How does a binder grip a patch where greasy side chains sit beside exposed backbone and charged groups? It has to cover the hydrocarbon while finding partners for the polar atoms it takes away from water. That is the problem posed by the helices and connecting loops of our target, a DUF3791 domain-containing protein from Bacteroidales.

The target sequence: MSQKERATEFVVFCIENLADRLGVPGSVIFNKLNSIGAISGFLYPSYESLHTQSKEYILDEIQTYISSHNLSIKL

The starting binder, a nanobody (VHH) of 124 residues: QVQLVESGGGMVQPGGSLRLSCAASGFTFSDNNMSWVRRAPGKGPEWVSTILGDGSKTSYADSVKGRFTISRDNAKNTLYLQMNSLKPEDTALYYCTAIWIDDSDSGGDIELYWGQGTQVTVSS

Modelled complex:
Amino acid sequence: MSQKERATEFVVFCIENLADRLGVPGSVIFNKLNSIGAISGFLYPSYESLHTQSKEYILDEIQTYISSHNLSIKL
Amino acid sequence: QVQLVESGGGMVQPGGSLRLSCAASGFTFSDNNMSWVRRAPGKGPEWVSTILGDGSKTSYADSVKGRFTISRDNAKNTLYLQMNSLKPEDTALYYCTAIWIDDSDSGGDIELYWGQGTQVTVSS
Repeated sequence: MSQKERATEFVVFCIENLADRLGVPGSVIFNKLNSIGAISGFLYPSYESLHTQSKEYILDEIQTYISSHNLSIKL
Repeated sequence: QVQLVESGGGMVQPGGSLRLSCAASGFTFSDNNMSWVRRAPGKGPEWVSTILGDGSKTSYADSVKGRFTISRDNAKNTLYLQMNSLKPEDTALYYCTAIWIDDSDSGGDIELYWGQGTQVTVSS
């Protein structure tokens, strides 16, 4: 399996597990991450360093990434 | 306007218990999944627990399973976290979060709203 294929499996793993953690559909997680550029700009570039970390650590980092972009959402 | 106000934090010794509350207003509480997230000194946010809008399913981080219980009272618009067998590593600022799914215009989105947090300190 190529490194790109392994990173893609990692991205799918992240989406599915974050969706389970938050009780939301995986498509909602994908759409959010894609809309803030996190797939290509965060998950793929970080694959080598993140994929060896625990599931809980990885998901916490993704939620931190989402939250940093939510600070620009007006309420 | 969405508001989330956490309370119930304090100082306890190891092995003690606390019950956190989160009062919600400005939205239909029962429509939204809710989470607790905590931030320890010098560390990033750590997910603790999630409960579905209707209360039908709960989930927990491995570090708190068996010790913490998330619950909600949809009639009172209140989220709870019962914390038992507290340890020094549970010391953190605890935030209540609301999880919105926006399916209408963009093919799905999620927004996370946070309260101001309530401090829990566990020390001998």

Numbering runs sequentially along each chain and follows no antibody scheme. Nobody has measured binding here; every structure and outcome is a computed prediction.

At the start, the binder's N33 in CDR1 and T50 in CDR2 hydrogen-bond to the target backbone from R21 to G23, and framework W47 lies against target R21. In CDR3, I99, I101 and I110 cover target L22, V24 and V28, while D109 pairs with target K32. Each round mutates the best design so far, the incumbent, and is judged against it.

Round 1. Would N33S+I101P be a step backward for this binder?

Result: Yes, predicted binding worsens sharply. In the incumbent, N33 hydrogen-bonds to the backbone of target L22 and G23, and I101 rests on target V24 and V28. The variant cannot be placed reliably on the target. Serine may be too short to reach, and proline may distort CDR3, but we cannot divide the blame.

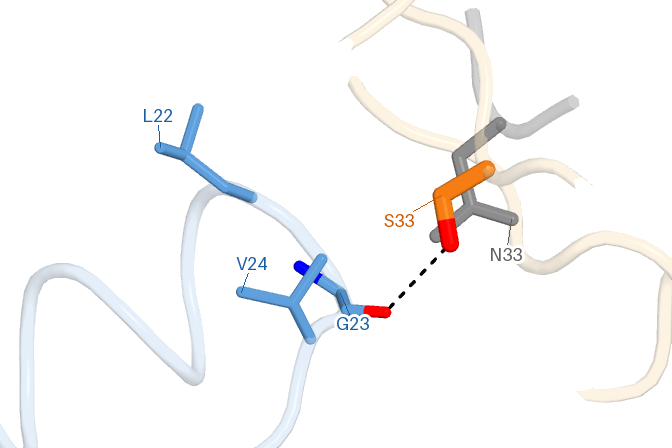
Binder N33S beside target L22, G23 and V24, with the old side chain gray, the new one orange and target residues blue. Throughout, dashed lines are the polar contacts of just the one model drawn; a bond that most other predictions lack is treated as absent in the text.

Round 2. How would you categorise I99S: affinity-enhancing, affinity-reducing or affinity-neutral?

Result: Strongly affinity-reducing, by prediction. The binder's I99 presses against target L22, hydrocarbon on hydrocarbon, and with serine there is no trustworthy bound structure. A small polar side chain probably leaves that leucine poorly covered.

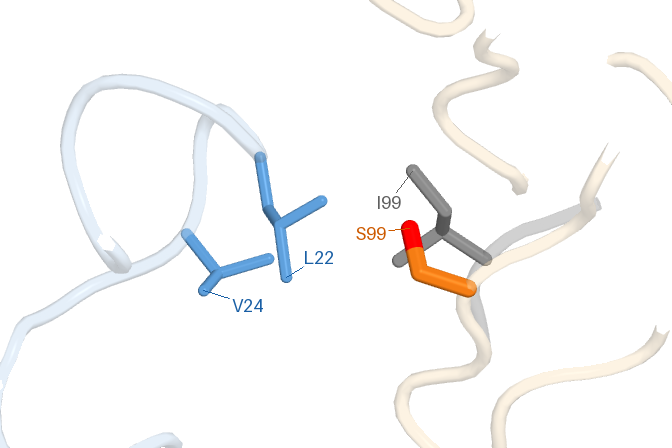
Binder I99S beside target L22 and V24.

Round 3. Would G108S+I110L bind the target any differently from the incumbent?

Result: Yes, it is predicted to bind more strongly, and both CDR3 mutations carry forward. L110 keeps isoleucine's contact with target V28 and K32 and adds a backbone hydrogen bond to K32. S108 grazes target V28 and N31, where glycine grazes only N31, while the binder's G107 loses its backbone bond to N31. Moving the side-chain branch at 110 may let the loop settle differently, though replacing a flexible glycine could do so too.

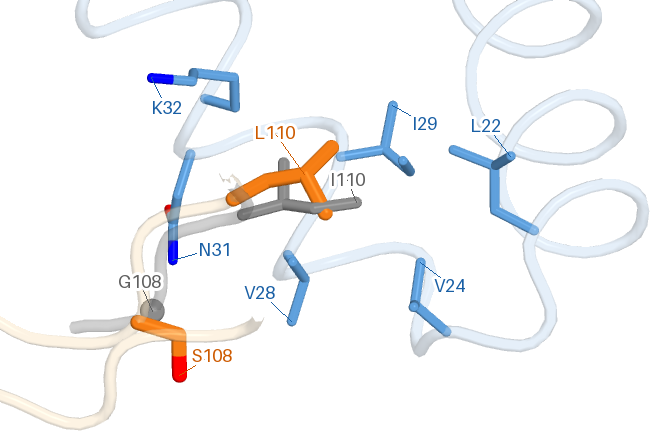
Binder G108S+I110L with target residues including V28, N31 and K32.

Round 4. Would I99L be a gain or a loss for binding?

Result: A large predicted loss. Isoleucine sits against target L22, whereas the leucine variant finds no dependable docking position. These side chains are isomers, so being greasy and of the same size is evidently insufficient. Position 99 seems to need isoleucine's shape, with its branch next to the backbone.

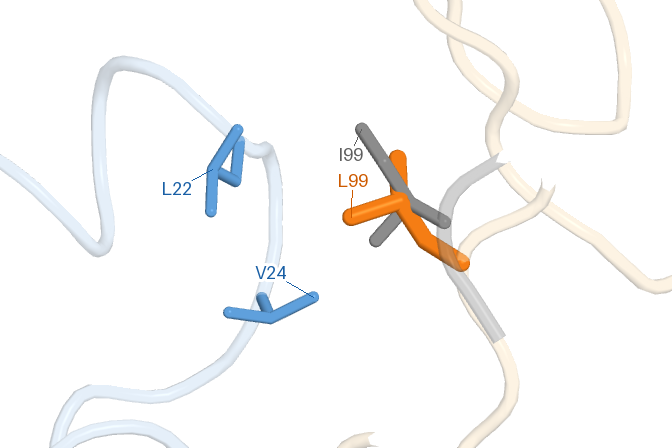
Binder I99L next to target L22 and V24.

Round 5. Is T50S+L52D harmful or helpful?

Result: Very harmful, going by the prediction. In CDR2, T50 hydrogen-bonds to the backbone of target R21 and leans on L22, while the binder's L52 only brushes target G23. The variant's placement is too uncertain to read contacts from. Serine keeps the hydroxyl but drops a methyl group, and aspartate brings charge near the target's loop backbone; either could be costly.

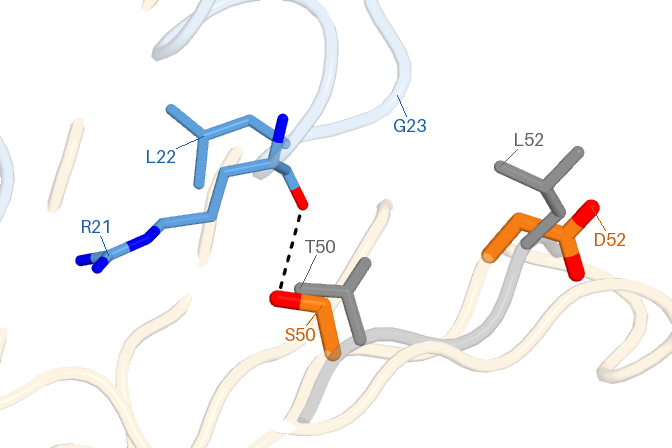
Binder T50S+L52D beside target R21, L22 and G23.

Round 6. Is T50V+I99M an upgrade?

Result: No, a steep predicted downgrade. Both original residues touch target L22, and the variant yields no reliable complex. Valine mimics threonine's shape without the hydroxyl that can bond to backbone, and methionine trades a compact branch for a flexible chain. Either is a plausible culprit.

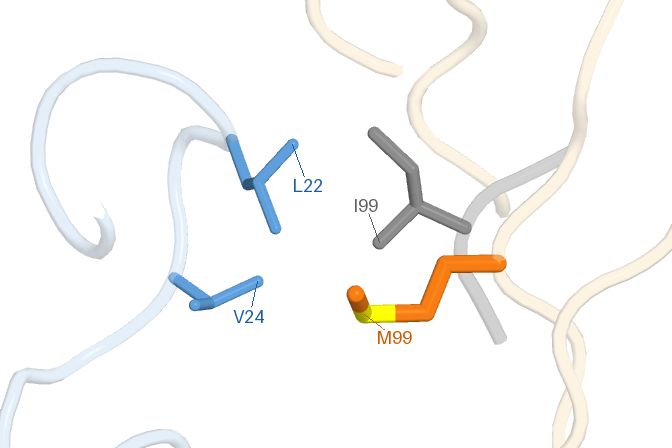
Binder I99M near target L22 and V24, with the variant laid onto the earlier design's pose.

Round 7. Would D103Y be a step backward?

Result: No, a predicted step forward, and Y103 joins the incumbent. Aspartate at this CDR3 position has no lasting contact, but tyrosine lies against target V28. Elsewhere, binder S108 gains a hydrogen bond to target N31, and binder Y113 meets target K74. The ring probably extends the hydrophobic cover over the valine, a job to which a carboxylate is poorly suited.

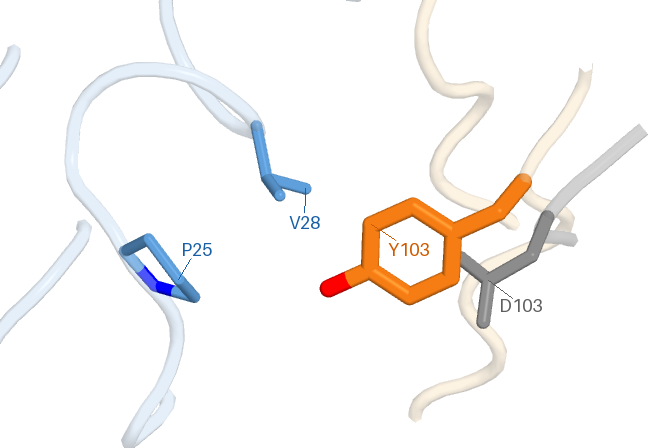
Binder D103Y beside target P25 and V28.

Round 8. With Y103 in place, is I99S affinity-enhancing, affinity-reducing or affinity-neutral?

Result: Affinity-reducing in the model, again by a wide margin. This time we can inspect the contacts: serine scarcely reaches target L22, which isoleucine covers. Binder E111 gains a hydrogen bond to target S72, and binder Y113 leaves target K74. Improvements elsewhere in CDR3 apparently cannot make up for the missing hydrocarbon.

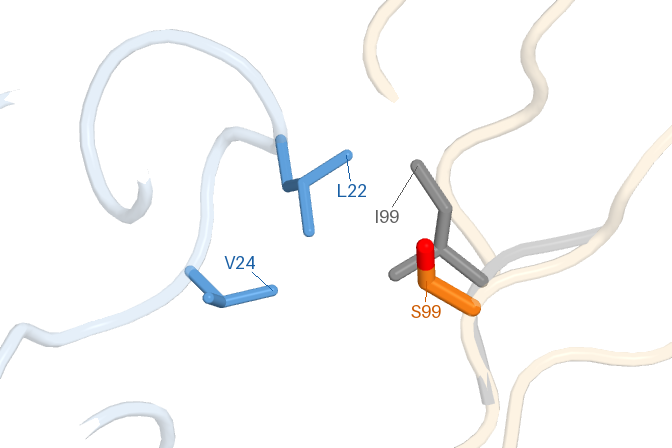
Binder I99S with target L22 and V24.

Round 9. Would W100M+L112I change how well the nanobody binds?

Result: Yes, modelled binding is stronger, and this CDR3 pair is kept. Neither tryptophan nor methionine at 100 holds a steady contact. Position 112 exchanges a backbone hydrogen bond to target N70 for glancing contact with target L22, Q63, N70 and I73, and binder Y113 slips off target K74. These contacts do not explain the gain, and neither mutation can claim it alone.

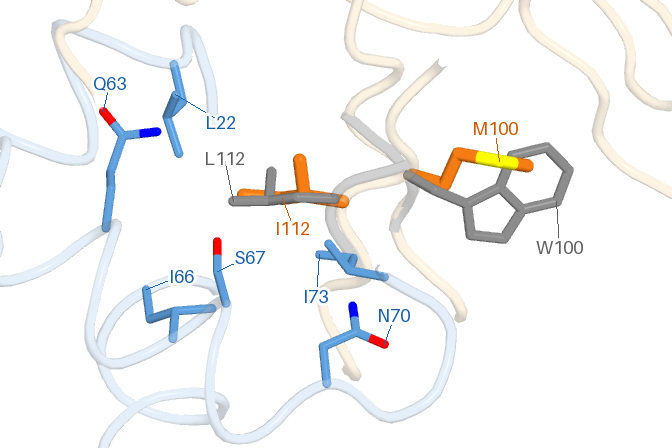
Binder W100M+L112I with target residues including L22, Q63, N70 and I73.

Round 10. Would T50N+Y113F be a gain or a loss?

Result: Neither one, as far as the prediction can tell, so the incumbent stays. Asparagine at 50 reproduces threonine's bond to the target R21 backbone and its contact with L22, which may be why it is tolerated. F113 skims target K74, where tyrosine now has no steady partner. Binder W114 gains contact with target S67 while binder I99 loses its packing against target L22, so opposing effects may cancel.

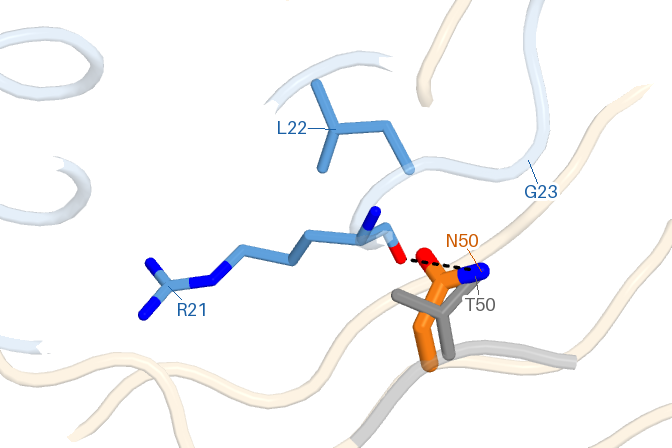
Binder T50N beside target R21, L22 and G23.

Round 11. Is L110W harmful or helpful?

Result: Apparently very harmful to predicted binding. Tryptophan retains leucine's contacts with target V28 and K32, backbone bond included, and reaches target L22 and I29 as well. Binder L52 also settles against target G23. However, the incumbent's salt bridge from binder E111 to target K32 disappears. The bulky ring may disturb the fit around that lysine; touching more of the target need not mean fitting it better.

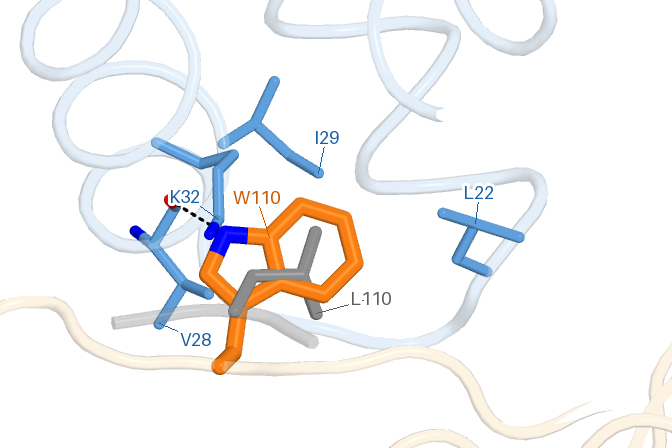
Binder L110W among target L22, V28, I29 and K32.

Round 12. Is L110I+E111R an upgrade?

Result: No, a computed downgrade. Isoleucine adds target V24 to the contacts with V28 and K32 but gives up the backbone bond to K32. The binder's E111 pairs with target K32 and hydrogen-bonds to target N70, whereas arginine finds no stable partner. A positive charge is a poor match for lysine, although undoing I110L may also contribute.

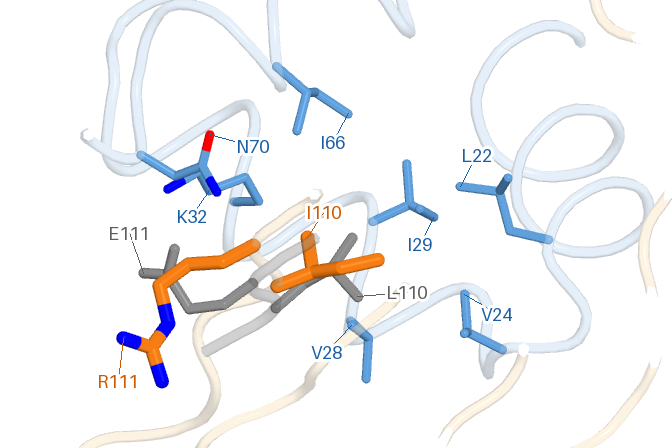
Binder L110I+E111R with target residues including V24, V28, K32 and N70.

Round 13. Would I101P+I112E set this binder back?

Result: Yes, expected binding worsens greatly. Proline keeps isoleucine's contact with target V28 but loses V24. Glutamate at 112 hydrogen-bonds to target Q63, yet brings charge where isoleucine brushes the nonpolar target residues L22 and I73. The binder also loses its E111 salt bridge and its S108 hydrogen bond, and new packing by its D62 and S108 does not compensate. The damage may be spread across CDR3.

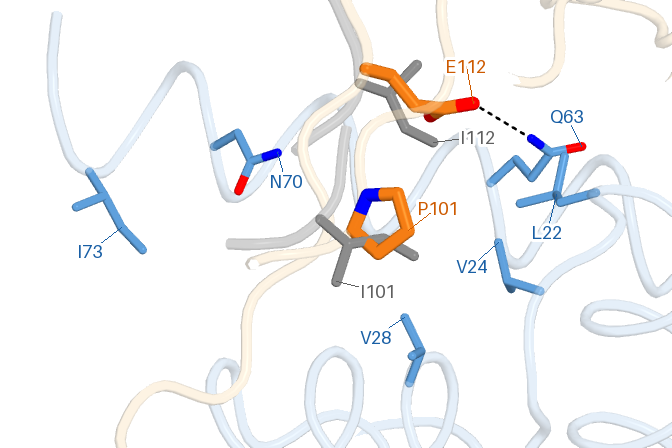
Binder I101P+I112E with target residues including V24, V28, Q63 and I73.

Round 14. Where does I99F+Y113T belong: affinity-enhancing, affinity-reducing or affinity-neutral?

Result: Heavily affinity-reducing, as computed. Phenylalanine still lies against target L22, and position 113 has no steady contact before or after, so the contacts leave the loss unexplained. A ring fitting badly at 99 would agree with the earlier sensitivity to shape, but Y113T is not cleared.

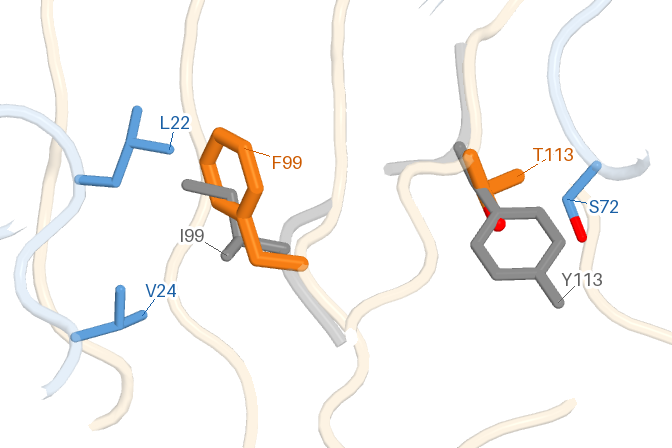
Binder I99F+Y113T with target L22, V24 and S72.

Round 15. Would S108V bind any differently from the incumbent?

Result: Yes, more weakly, the model predicts. Serine hydrogen-bonds to target N31, while valine merely grazes target V28 and N31. With no hydroxyl to offer the asparagine's amide, valine probably surrenders a useful polar contact for very little packing.

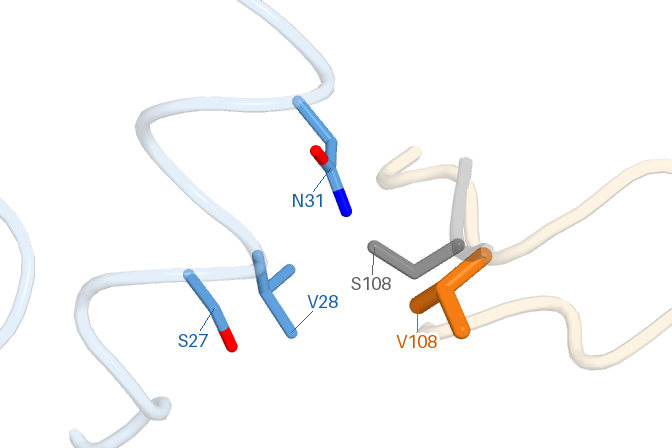
Binder S108V beside target S27, V28 and N31.

Round 16. Would N33K+Y113L be a gain or a loss?

Result: A loss, and a large one by prediction. The incumbent's N33 bonds to the backbone of target L22 and G23, while its Y113 has no steady contact; the variant has no credible bound arrangement. Suspicion falls on the long, charged lysine replacing a compact amide, though neither mutation is tested alone.

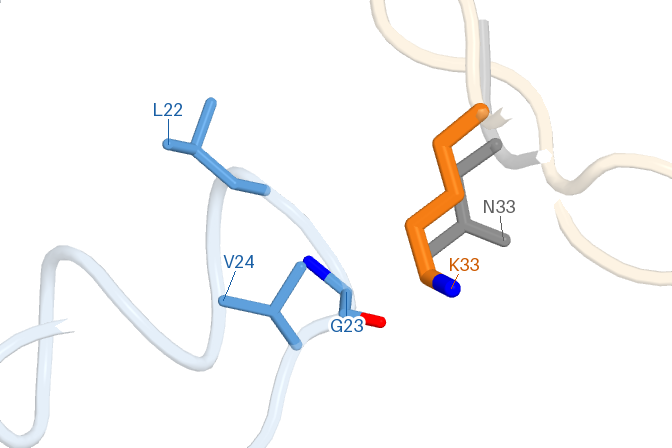
Binder N33K beside target L22, G23 and V24.

Round 17. Is T50D+S108T harmful or helpful?

Result: Severely harmful, to judge from the model. The incumbent's T50 bonds to the target R21 backbone and its S108 to target N31, but the variant cannot be positioned with confidence. Threonine at 108 retains a hydroxyl, whereas charged aspartate at 50 cannot donate a hydrogen bond and would sit beside target L22. That makes T50D the likelier cause, by inference only.

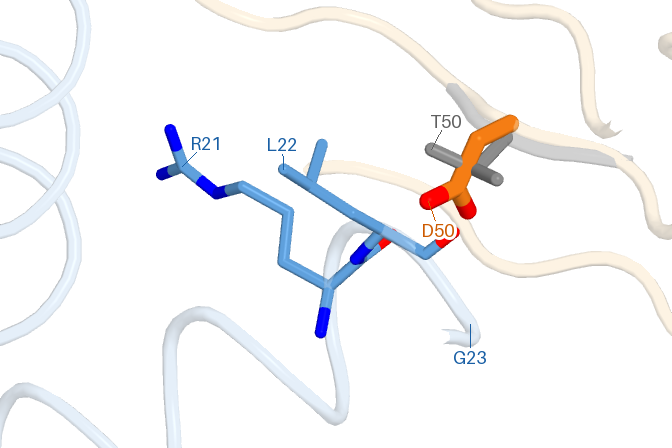
Binder T50D near target R21, L22 and G23, with the variant laid onto the earlier design's pose.

The best design overall is the incumbent from round 9, carrying W100M+D103Y+G108S+I110L+L112I. It is predicted to bind far better than the start, and its interface is modelled with confidence.

Its sequence: QVQLVESGGGMVQPGGSLRLSCAASGFTFSDNNMSWVRRAPGKGPEWVSTILGDGSKTSYADSVKGRFTISRDNAKNTLYLQMNSLKPEDTALYYCTAIMIDYSDSGSDLEIYWGQGTQVTVSS

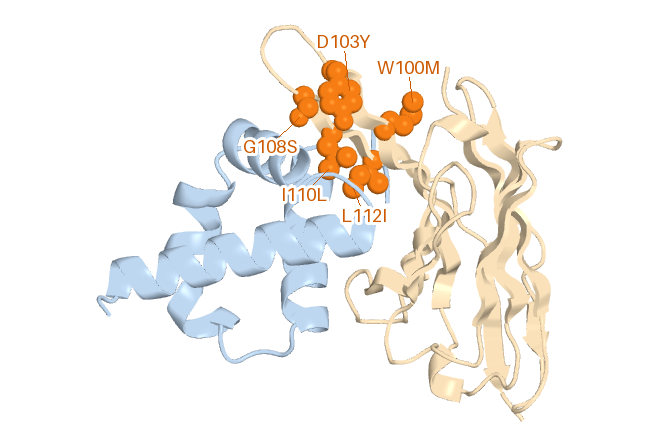
The final complex, with the target pale blue, the binder pale orange and side chains that differ from the start as orange spheres.

So what does this target want? The predictions favor closely fitted hydrocarbon over target L22, V24 and V28: isoleucine at binder positions 99 and 101, leucine at 110, and tyrosine at 103, although the tyrosine's contact is not a firm feature of the final model. The evidence is clearest at 99, where even leucine fares badly. Binder M100 and I112 are favored as a pair, for reasons the contacts do not reveal.

Around that patch, the predictions favor matched polar partners. Compact, neutral hydrogen-bonding residues suit the target's exposed backbone: asparagine at binder position 33, and threonine or perhaps asparagine at 50. Binder S108 serves target N31, and the acidic D109 and E111 serve target K32. Framework W47 contacts target R21 and D60, though it, like D109, goes untested.

The things to avoid are reshaping binder position 99, putting tryptophan at 110 and removing the hydroxyl at 108. On the weaker evidence of paired mutations, the predictions also disfavor proline at 101, charge at 33, 50, 52 or 112, and reversing the charge at 111.